# Swapping side chains on a minibinder for a glycosyltransferase-like protein

The target is a bacterial glycosyltransferase 2-like domain-containing protein, and the sequence here may be a single domain of it.

Target sequence: MSNVKISVVIPIYKVERYVAKTIESVQHQDFDSYEIILVDDGSPDNSGKICDQYAASDSRIKVIHKENGGVMSARFAGVDAAEGKYIAFLDGDDRMPPTALSNFYKAMKEKRS

Starting binder, 70 residues: MKKLSLEELYKIFEKLIKVMAKDYPEDFVENQLAYLELVRQKAKTIEEFKKYIKRIPFIDDEVIEKVFNQ

Backbone model:
Amino acid sequence: MSNVKISVVIPIYKVERYVAKTIESVQHQDFDSYEIILVDDGSPDNSGKICDQYAASDSRIKVIHKENGGVMSARFAGVDAAEGKYIAFLDGDDRMPPTALSNFYKAMKEKRS
Amino acid sequence: MKKLSLEELYKIFEKLIKVMAKDYPEDFVENQLAYLELVRQKAKTIEEFKKYIKRIPFIDDEVIEKVFNQ
Repeated sequence: MSNVKISVVIPIYKVERYVAKTIESVQHQDFDSYEIILVDDGSPDNSGKICDQYAASDSRIKVIHKENGGVMSARFAGVDAAEGKYIAFLDGDDRMPPTALSNFYKAMKEKRS
Repeated sequence: MKKLSLEELYKIFEKLIKVMAKDYPEDFVENQLAYLELVRQKAKTIEEFKKYIKRIPFIDDEVIEKVFNQ
């Protein structure tokens, strides 16, 4: 992986019903230069296992398993592991529109350049 | 040289983000403000604050220097 532009940091806690769709919404973006960092914040349900399954089939996905510490603790763990130039947050029960990352990156490039 | 508290720095950069991104979609601005809130909670020193804030678009060494100096 040569040049990750955006790290999508997703805190995961009790979202086993949603997390697959959340991950897939990022996987289906019209932008390629990203990584996904799933931070399992000590989920008591199957959320963490589902995260591991997706990471096993997609090298852009990293999973961090940690003891529960709350959403900000999970976000920080994800940011500390992030290799991307920019950070985008997504909640583990939300979805990202297909053009969200490309629009995000375009906005950043236009301000810098 | 001004001695700005971490809380004063957060307020300055919150306003700066809103001004520099005024023509951008709301979710872009909200994402940067969410990251700034994370910086607010994590940074314990001004040096840590400077390190973390550089991951916000359009905030580089020049911008940071202007906030801290003339």

The target site comprises a strand from Tyr86 to Phe89, the loop before it, and helical stretches around Phe76 and Phe104. Below, residues numbered up to 70 are the binder's, and all higher numbers are the target's.

Every structure is a computed model, and every binding effect is predicted from such models, not measured. Each variant is compared with the incumbent, the best design so far.

## A34Q/Y35R

Q: What happens when Ala34 and Tyr35, in binder helix 2, become glutamine and arginine?

A: The variant is predicted to bind worse and is dropped. In the incumbent, both residues rest against target Phe89, and Tyr35 also meets Val79. The variant cannot be placed reliably, so its contacts are unknown, but long polar side chains may suit this hydrophobic patch poorly.

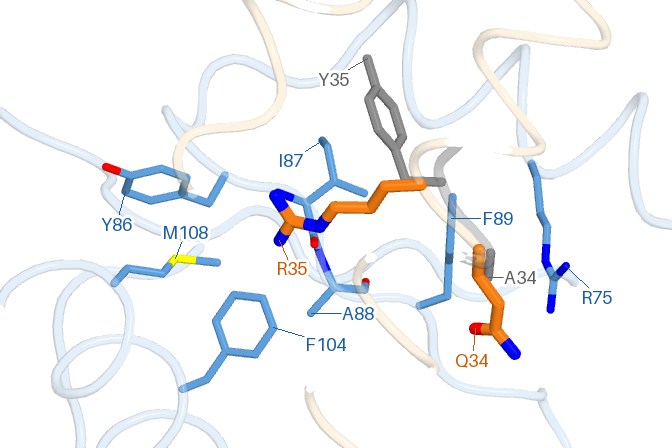
A34Q/Y35R laid onto the incumbent's pose near target Arg75, Ile87 and Phe89, with old side chains gray, new ones orange and target residues blue. In every panel, a dashed line is a polar contact in that particular model; the text counts only contacts that most of the models share.

## Y24H/R55K

Q: How do histidine at loop position 24 and lysine at position 55 in helix 3 fare?

A: Predicted affinity is essentially unchanged, and the incumbent stays. His24 still touches target Ala107 but loses tyrosine's hydrogen bond to that backbone and its contact with Lys111. Lys55 keeps arginine's bond to the Gly84 backbone and its packing with Ile87, while the bonds to Val79 and Ala82 go. The contacts do not explain why these losses cost so little.

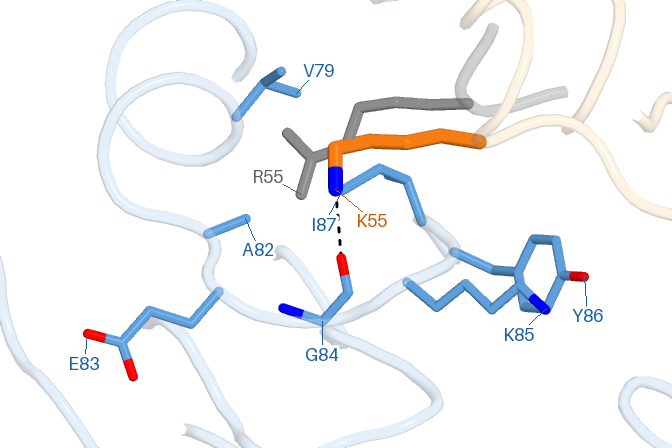
R55K beside target Val79, Ala82, Gly84 and Ile87.

## A34T/Y35F

Q: What if helix 2 carries threonine at 34 and phenylalanine at 35?

A: The predicted effect is neutral, so neither swap is kept. Thr34 adds contact with target Arg75, Phe35 trades Val79 for Ile87, and both still meet Phe89. Elsewhere, binder Arg55 loses its hydrogen bonds to Val79 and Ala82, and Asp60 its salt bridge with target Arg112. Gains and losses may cancel.

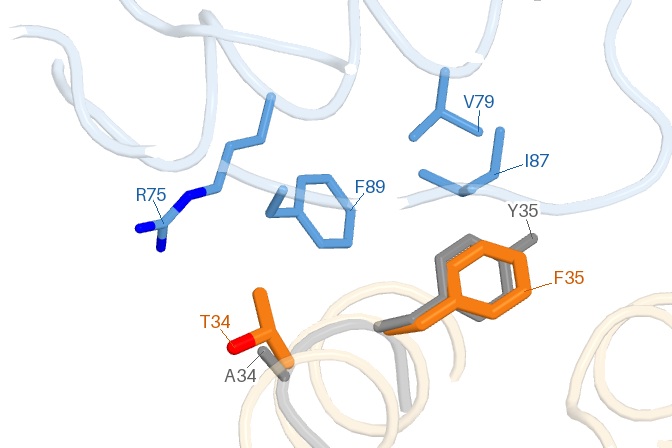
A34T/Y35F with target Arg75, Val79, Ile87 and Phe89.

## M20L/A34L

Q: What does leucine do in place of Met20 in helix 1 and Ala34 in helix 2?

A: Predicted affinity increases, making this the incumbent. Alanine reaches only target Phe89, whereas Leu34 also reaches Met72 and Arg75, although the Asp60 salt bridge disappears. Neither residue at 20 has a lasting target contact. Fuller hydrophobic packing at 34 is a plausible cause, but the swaps are not tested separately.

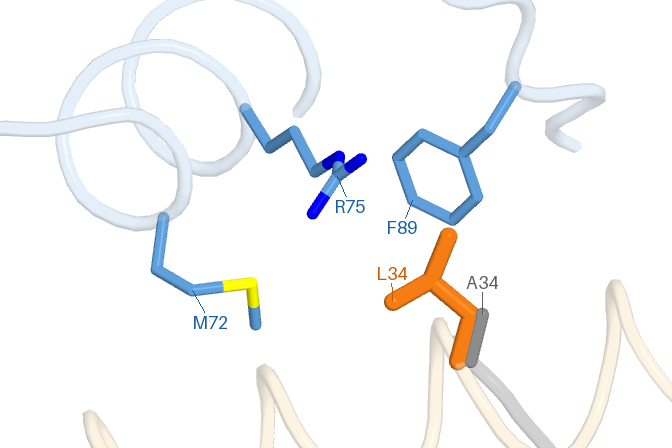
A34L with target Met72, Arg75 and Phe89.

## Y35N

Q: What follows when Tyr35 in helix 2 becomes asparagine?

A: The predicted effect is negative, and tyrosine stays. Its ring lies against target Val79, Ile87 and Phe89, while the variant has no dependable modelled position. In this incumbent, a small amide apparently cannot make up for the ring's packing.

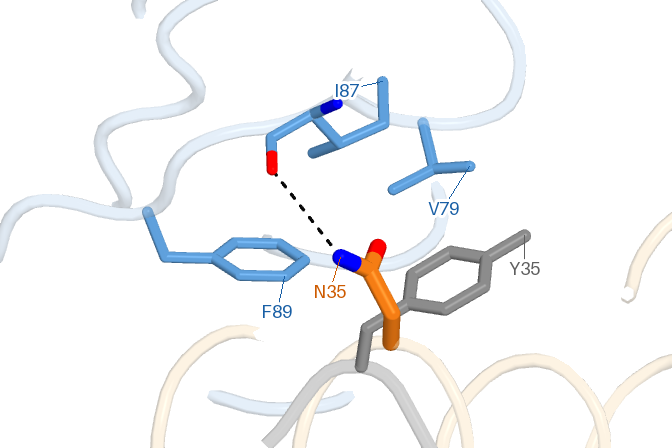
Y35N near target Val79, Ile87 and Phe89.

## F28L/L38V

Q: How does helix 2 respond to smaller hydrophobic residues at 28 and 38?

A: The variant is predicted to bind better, and both swaps carry forward. Leu28 keeps target Phe104 but gives up Ala107 and Met108; Val38 keeps Met72, Phe76 and Phe89 but gives up Arg75. Binder Gln32 now touches Phe104 and hydrogen-bonds to the Ile87 backbone, while Asn31 loses its bond there and meets Phe89. Less bulk may let the helix settle differently against the strand.

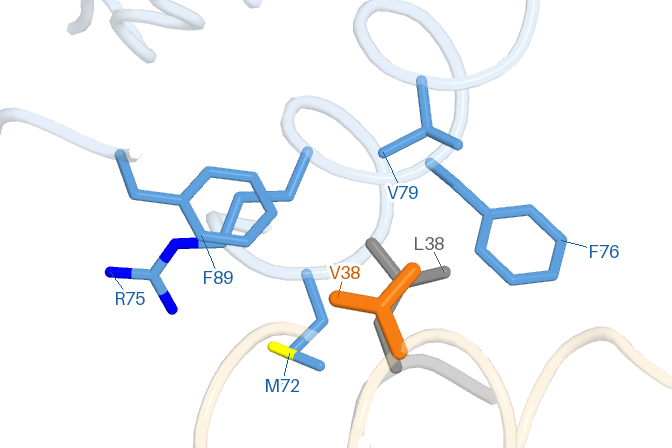
L38V among target Met72, Arg75, Phe76 and Phe89.

## Y35F/Q41S

Q: What comes of removing the Tyr35 hydroxyl and shortening Gln41 to serine, both in helix 2?

A: Predicted affinity decreases, so the incumbent stands. Phe35 retains tyrosine's partners, but Ser41 loses glutamine's packing against target Phe76 and only grazes Met72. Binder Gln32 and Pro57 also lose touch with Phe104. Thinner coverage of these target rings may explain the result.

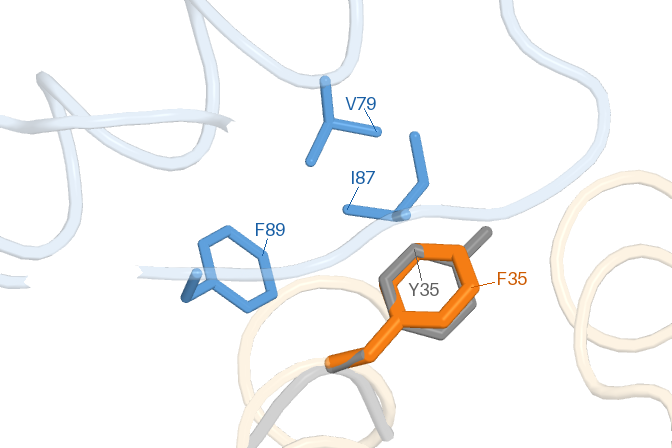
Y35F with target Val79, Ile87 and Phe89.

## L28Y/K54M

Q: What about tyrosine at 28 in helix 2, with methionine at 54 in helix 3?

A: This pair is predicted to bind worse and is set aside. Tyr28 keeps contact with target Phe104 and adds a hydrogen bond to its backbone, and binder Asn31 gains Ala88. Position 54 only brushes Tyr86 either way. These contacts do not account for the decline, a reminder that added interactions need not help.

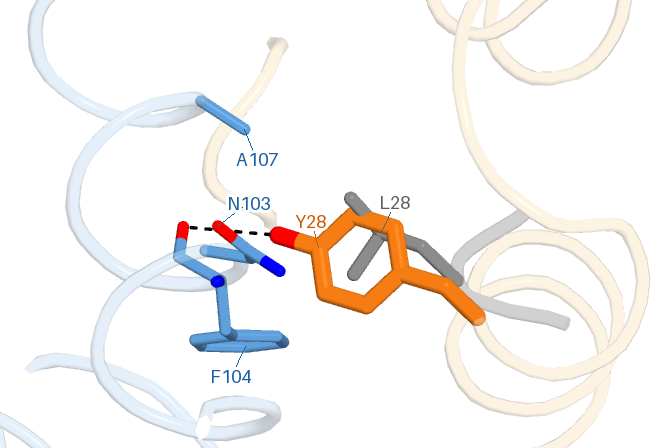
L28Y beside target Asn103, Phe104 and Ala107.

## Y24H/R55V

Q: How does histidine at 24 fare alongside valine at 55?

A: The predicted effect is strongly negative, and neither is kept. His24 touches target Ala107 as tyrosine does. Val55, however, loses arginine's hydrogen bonds to the Ala82 and Gly84 backbone and merely skims Lys85, Tyr86 and Ile87. A short side chain with no hydrogen-bond donor is the likelier cause.

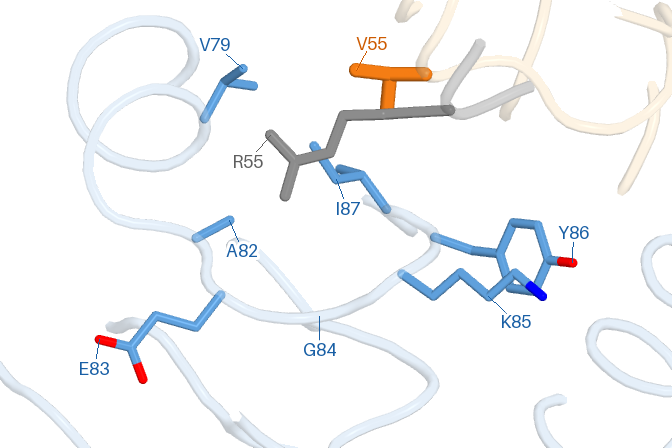
R55V with target Val79 and the stretch from Ala82 to Ile87.

## Q32R/Q41H

Q: What if the helix 2 glutamines at 32 and 41 become arginine and histidine?

A: Predicted affinity decreases sharply, and both glutamines stay. Gln32 bonds to the target's Ile87 backbone and touches Phe104, while Gln41 lies against Phe76. No trustworthy arrangement emerges for the variant. Arginine may be too long to fit beside the strand, though either swap could be responsible.

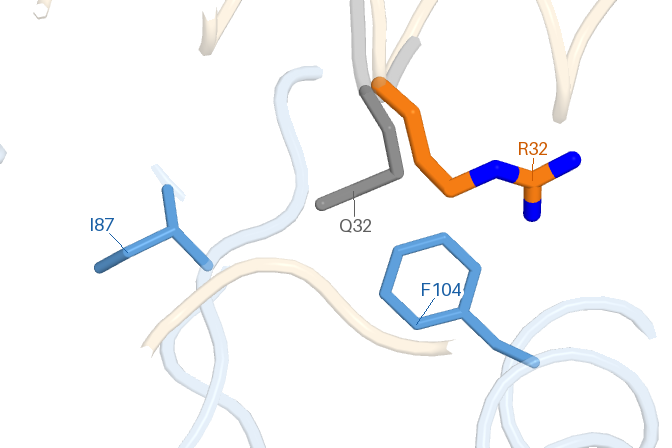
Q32R near target Ile87 and Phe104.

## P57V/D60S

Q: What happens when Pro57 and Asp60, in the loop after helix 3, become valine and serine?

A: The predicted effect is positive, giving a new incumbent. Val57 keeps proline's contacts with target Tyr86, Phe104 and Met108 and adds Ala107. Position 60 exchanges a faint contact with Arg112 for one with Lys111, and binder Asn31 gains Ala88. Valine may fill the hydrophobic patch more fully, but its contribution is not isolated.

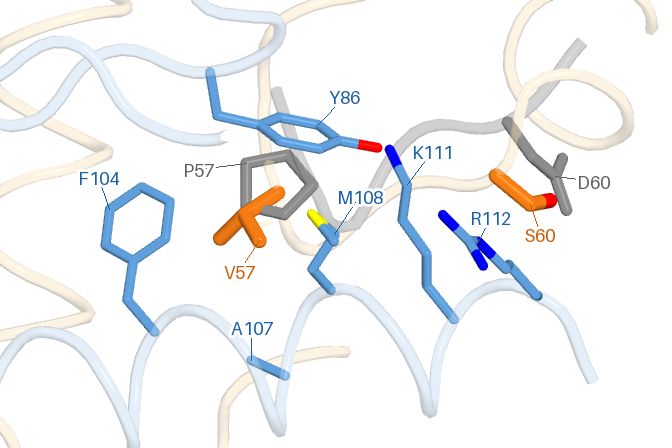
P57V/D60S with target Tyr86, Phe104, Ala107, Met108, Lys111 and Arg112.

## Y24V/R55I

Q: How do branched hydrophobic residues serve at 24 and 55?

A: The variant is predicted to bind far worse and is discarded. Val24 loses tyrosine's packing with target Ala107 and its hydrogen bond to Glu110. Ile55 cannot reproduce arginine's bonds to Ala82 and Gly84 and makes only glancing contacts. Binder Gln32 also loses its bond to Ile87. Some new packing appears elsewhere, apparently too little to replace the polar anchors.

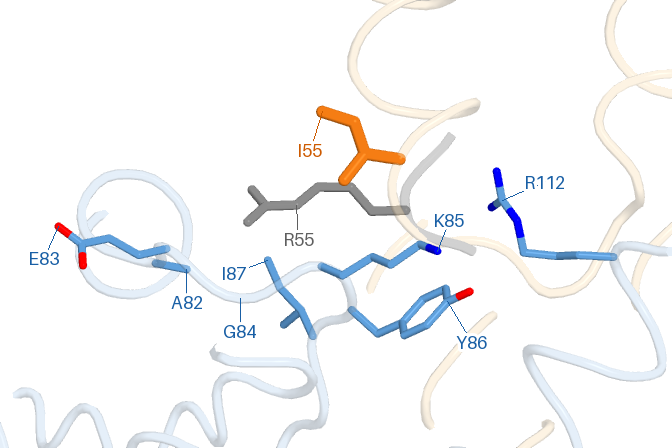
R55I with target Ala82 through Ile87, and Arg112.

## N31A/Q32M

Q: What results from exchanging the amides at 31 and 32 in helix 2 for alanine and methionine?

A: Predicted affinity decreases greatly, leaving the incumbent in place. Asn31 and Gln32 hydrogen-bond to the target backbone at Phe89 and Ile87, respectively, whereas neither replacement holds a stable contact. Binder Tyr35 picks up a bond to Phe89, but Tyr24, Leu28 and Leu34 lose packing. The strand's backbone probably needs polar partners here.

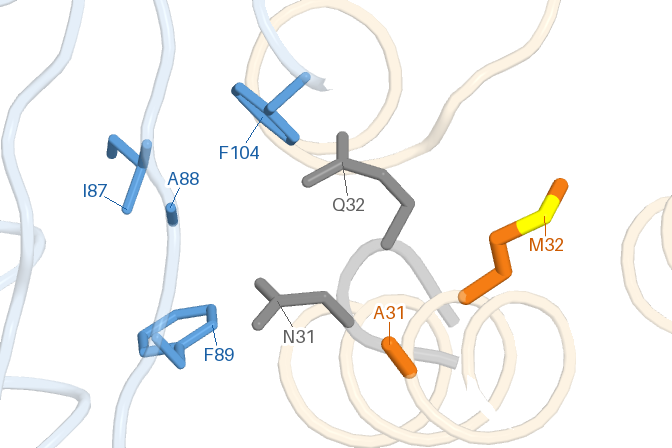
N31A/Q32M beside target Ile87, Ala88, Phe89 and Phe104.

## Y35N

Q: What does asparagine at 35 do in the present incumbent?

A: This time predicted affinity increases, and the swap is kept. Asn35 gives up tyrosine's packing with target Val79 and Ile87, keeps Phe89, and hydrogen-bonds to the Ile87 backbone. Binder Lys42 now reaches Val79, and the Arg55 backbone bonds to that of Ile87.

The same swap is unfavorable before F28L/L38V and P57V/D60S are in place, so its effect depends on context. Those changes may position helix 2 where a short amide can reach the strand.

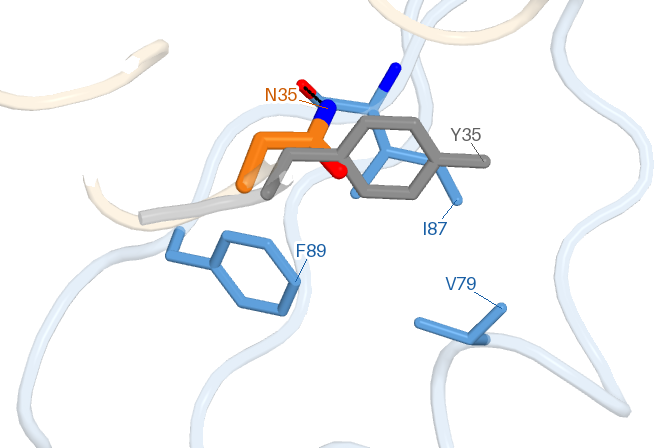
Y35N with target Val79, Ile87 and Phe89.

## I46A/F49I

Q: What if Ile46 and Phe49 in helix 3 shrink to alanine and isoleucine?

A: The variant is predicted to bind much worse and is not adopted. Neither position consistently touches the target, before or after. Yet the interface shifts: binder Tyr24 loses its bond to Glu110, Leu28 loses Asn103 and Asn31 loses Ala88, while new contacts form with Arg112 and Val79. The larger residues may support the fold that positions the binding face.

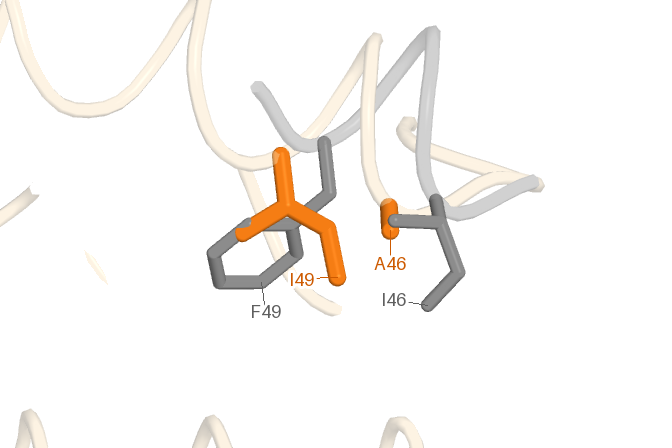
I46A/F49I, with no target residue near enough to draw.

## F49I/I53V

Q: How does isoleucine at 49 combine with valine at 53, also in helix 3?

A: The predicted effect is negative, and the incumbent remains. Old and new residues alike lack lasting target contacts, and binder Leu28 loses Asn103. The interface explains little here; looser packing within the binder is a possible cause.

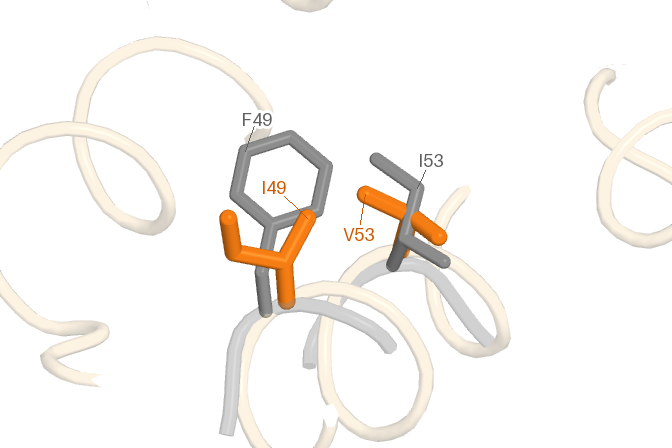
F49I/I53V, with no target residue within drawing distance.

## Q41V/R55Y

Q: What do valine at 41 in helix 2 and tyrosine at 55 in helix 3 bring?

A: Predicted affinity decreases steeply, so both are dropped. In the incumbent, Gln41 covers target Met72 and Phe76, and Arg55 bonds to the backbone at Ala82, Gly84, Lys85 and Ile87. The variant's placement is too uncertain to assign contacts. A rigid ring probably cannot mimic arginine at the loop, and valine may lack glutamine's reach.

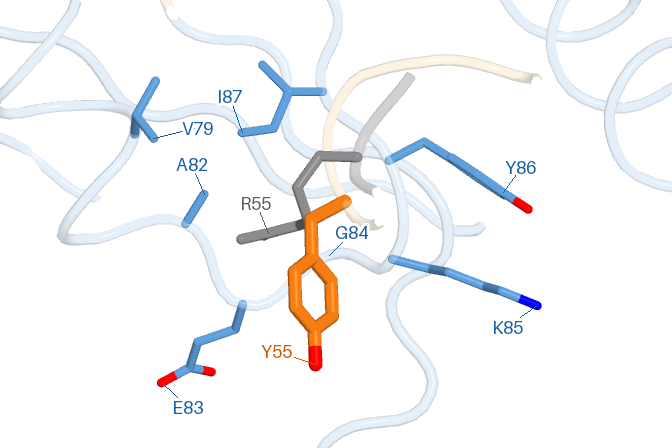
R55Y laid onto the incumbent's pose, near target Val79 and Ala82 through Ile87.

## P25S/R55K

Q: What happens with serine at loop position 25 and lysine at 55?

A: The variant is predicted to bind far worse, and the incumbent holds. Lys55 keeps the bonds to target Gly84 and Ile87 but loses those to Ala82 and Lys85, along with the packing against Ile87. Ser25 loses proline's light touch on Asn103, and binder Leu28 leaves Asn103 and Phe104, though new packing appears elsewhere. Since lysine is tolerated in Y24H/R55K, either this interface depends more on arginine or losing proline's rigidity matters.

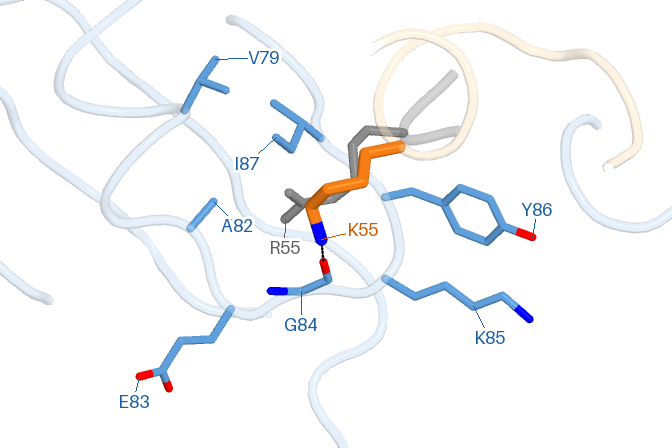
R55K beside target Ala82, Gly84, Lys85 and Ile87.

## The final design: M20L/F28L/A34L/Y35N/L38V/P57V/D60S

The best design overall is the incumbent produced by the second Y35N variant. It is predicted to bind far better than the start, and its interface is modelled with confidence.

Final sequence: MKKLSLEELYKIFEKLIKVLAKDYPEDLVENQLLNLEVVRQKAKTIEEFKKYIKRIVFISDEVIEKVFNQ

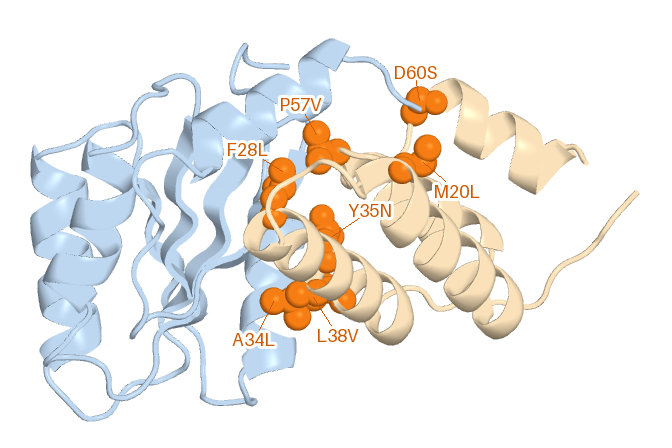
The whole final complex, with the target pale blue, the binder pale orange and side chains that differ from the start as orange spheres.

## What this target wants from a binder

The predictions favor polar partners for the target's backbone. Binder Asn31, Gln32 and Asn35 offer amides to the strand at Ile87 and Phe89, although Asn35 helps only once other interface swaps are in place. Arg55 supplies the reach and hydrogen-bond donors for the target loop at Ala82, Gly84 and Lys85.

Around these bonds, the models prefer moderately sized aliphatic residues: Leu34 and Val38 against target Phe89 and the Met72 to Phe76 stretch, and Leu28 and Val57 around Phe104. Longer side chains complete the interface, with Gln41 on target Met72 and Phe76, Lys42 forming a salt bridge with Asp80, and Tyr24 bonding to Glu110.

The predictions argue against hydrophobic or aromatic residues at 55, replacing the amides at 31 and 32, shortening 41, and trimming the hydrophobic residues at 46, 49 and 53. These warnings come from paired swaps, so each position's share remains uncertain.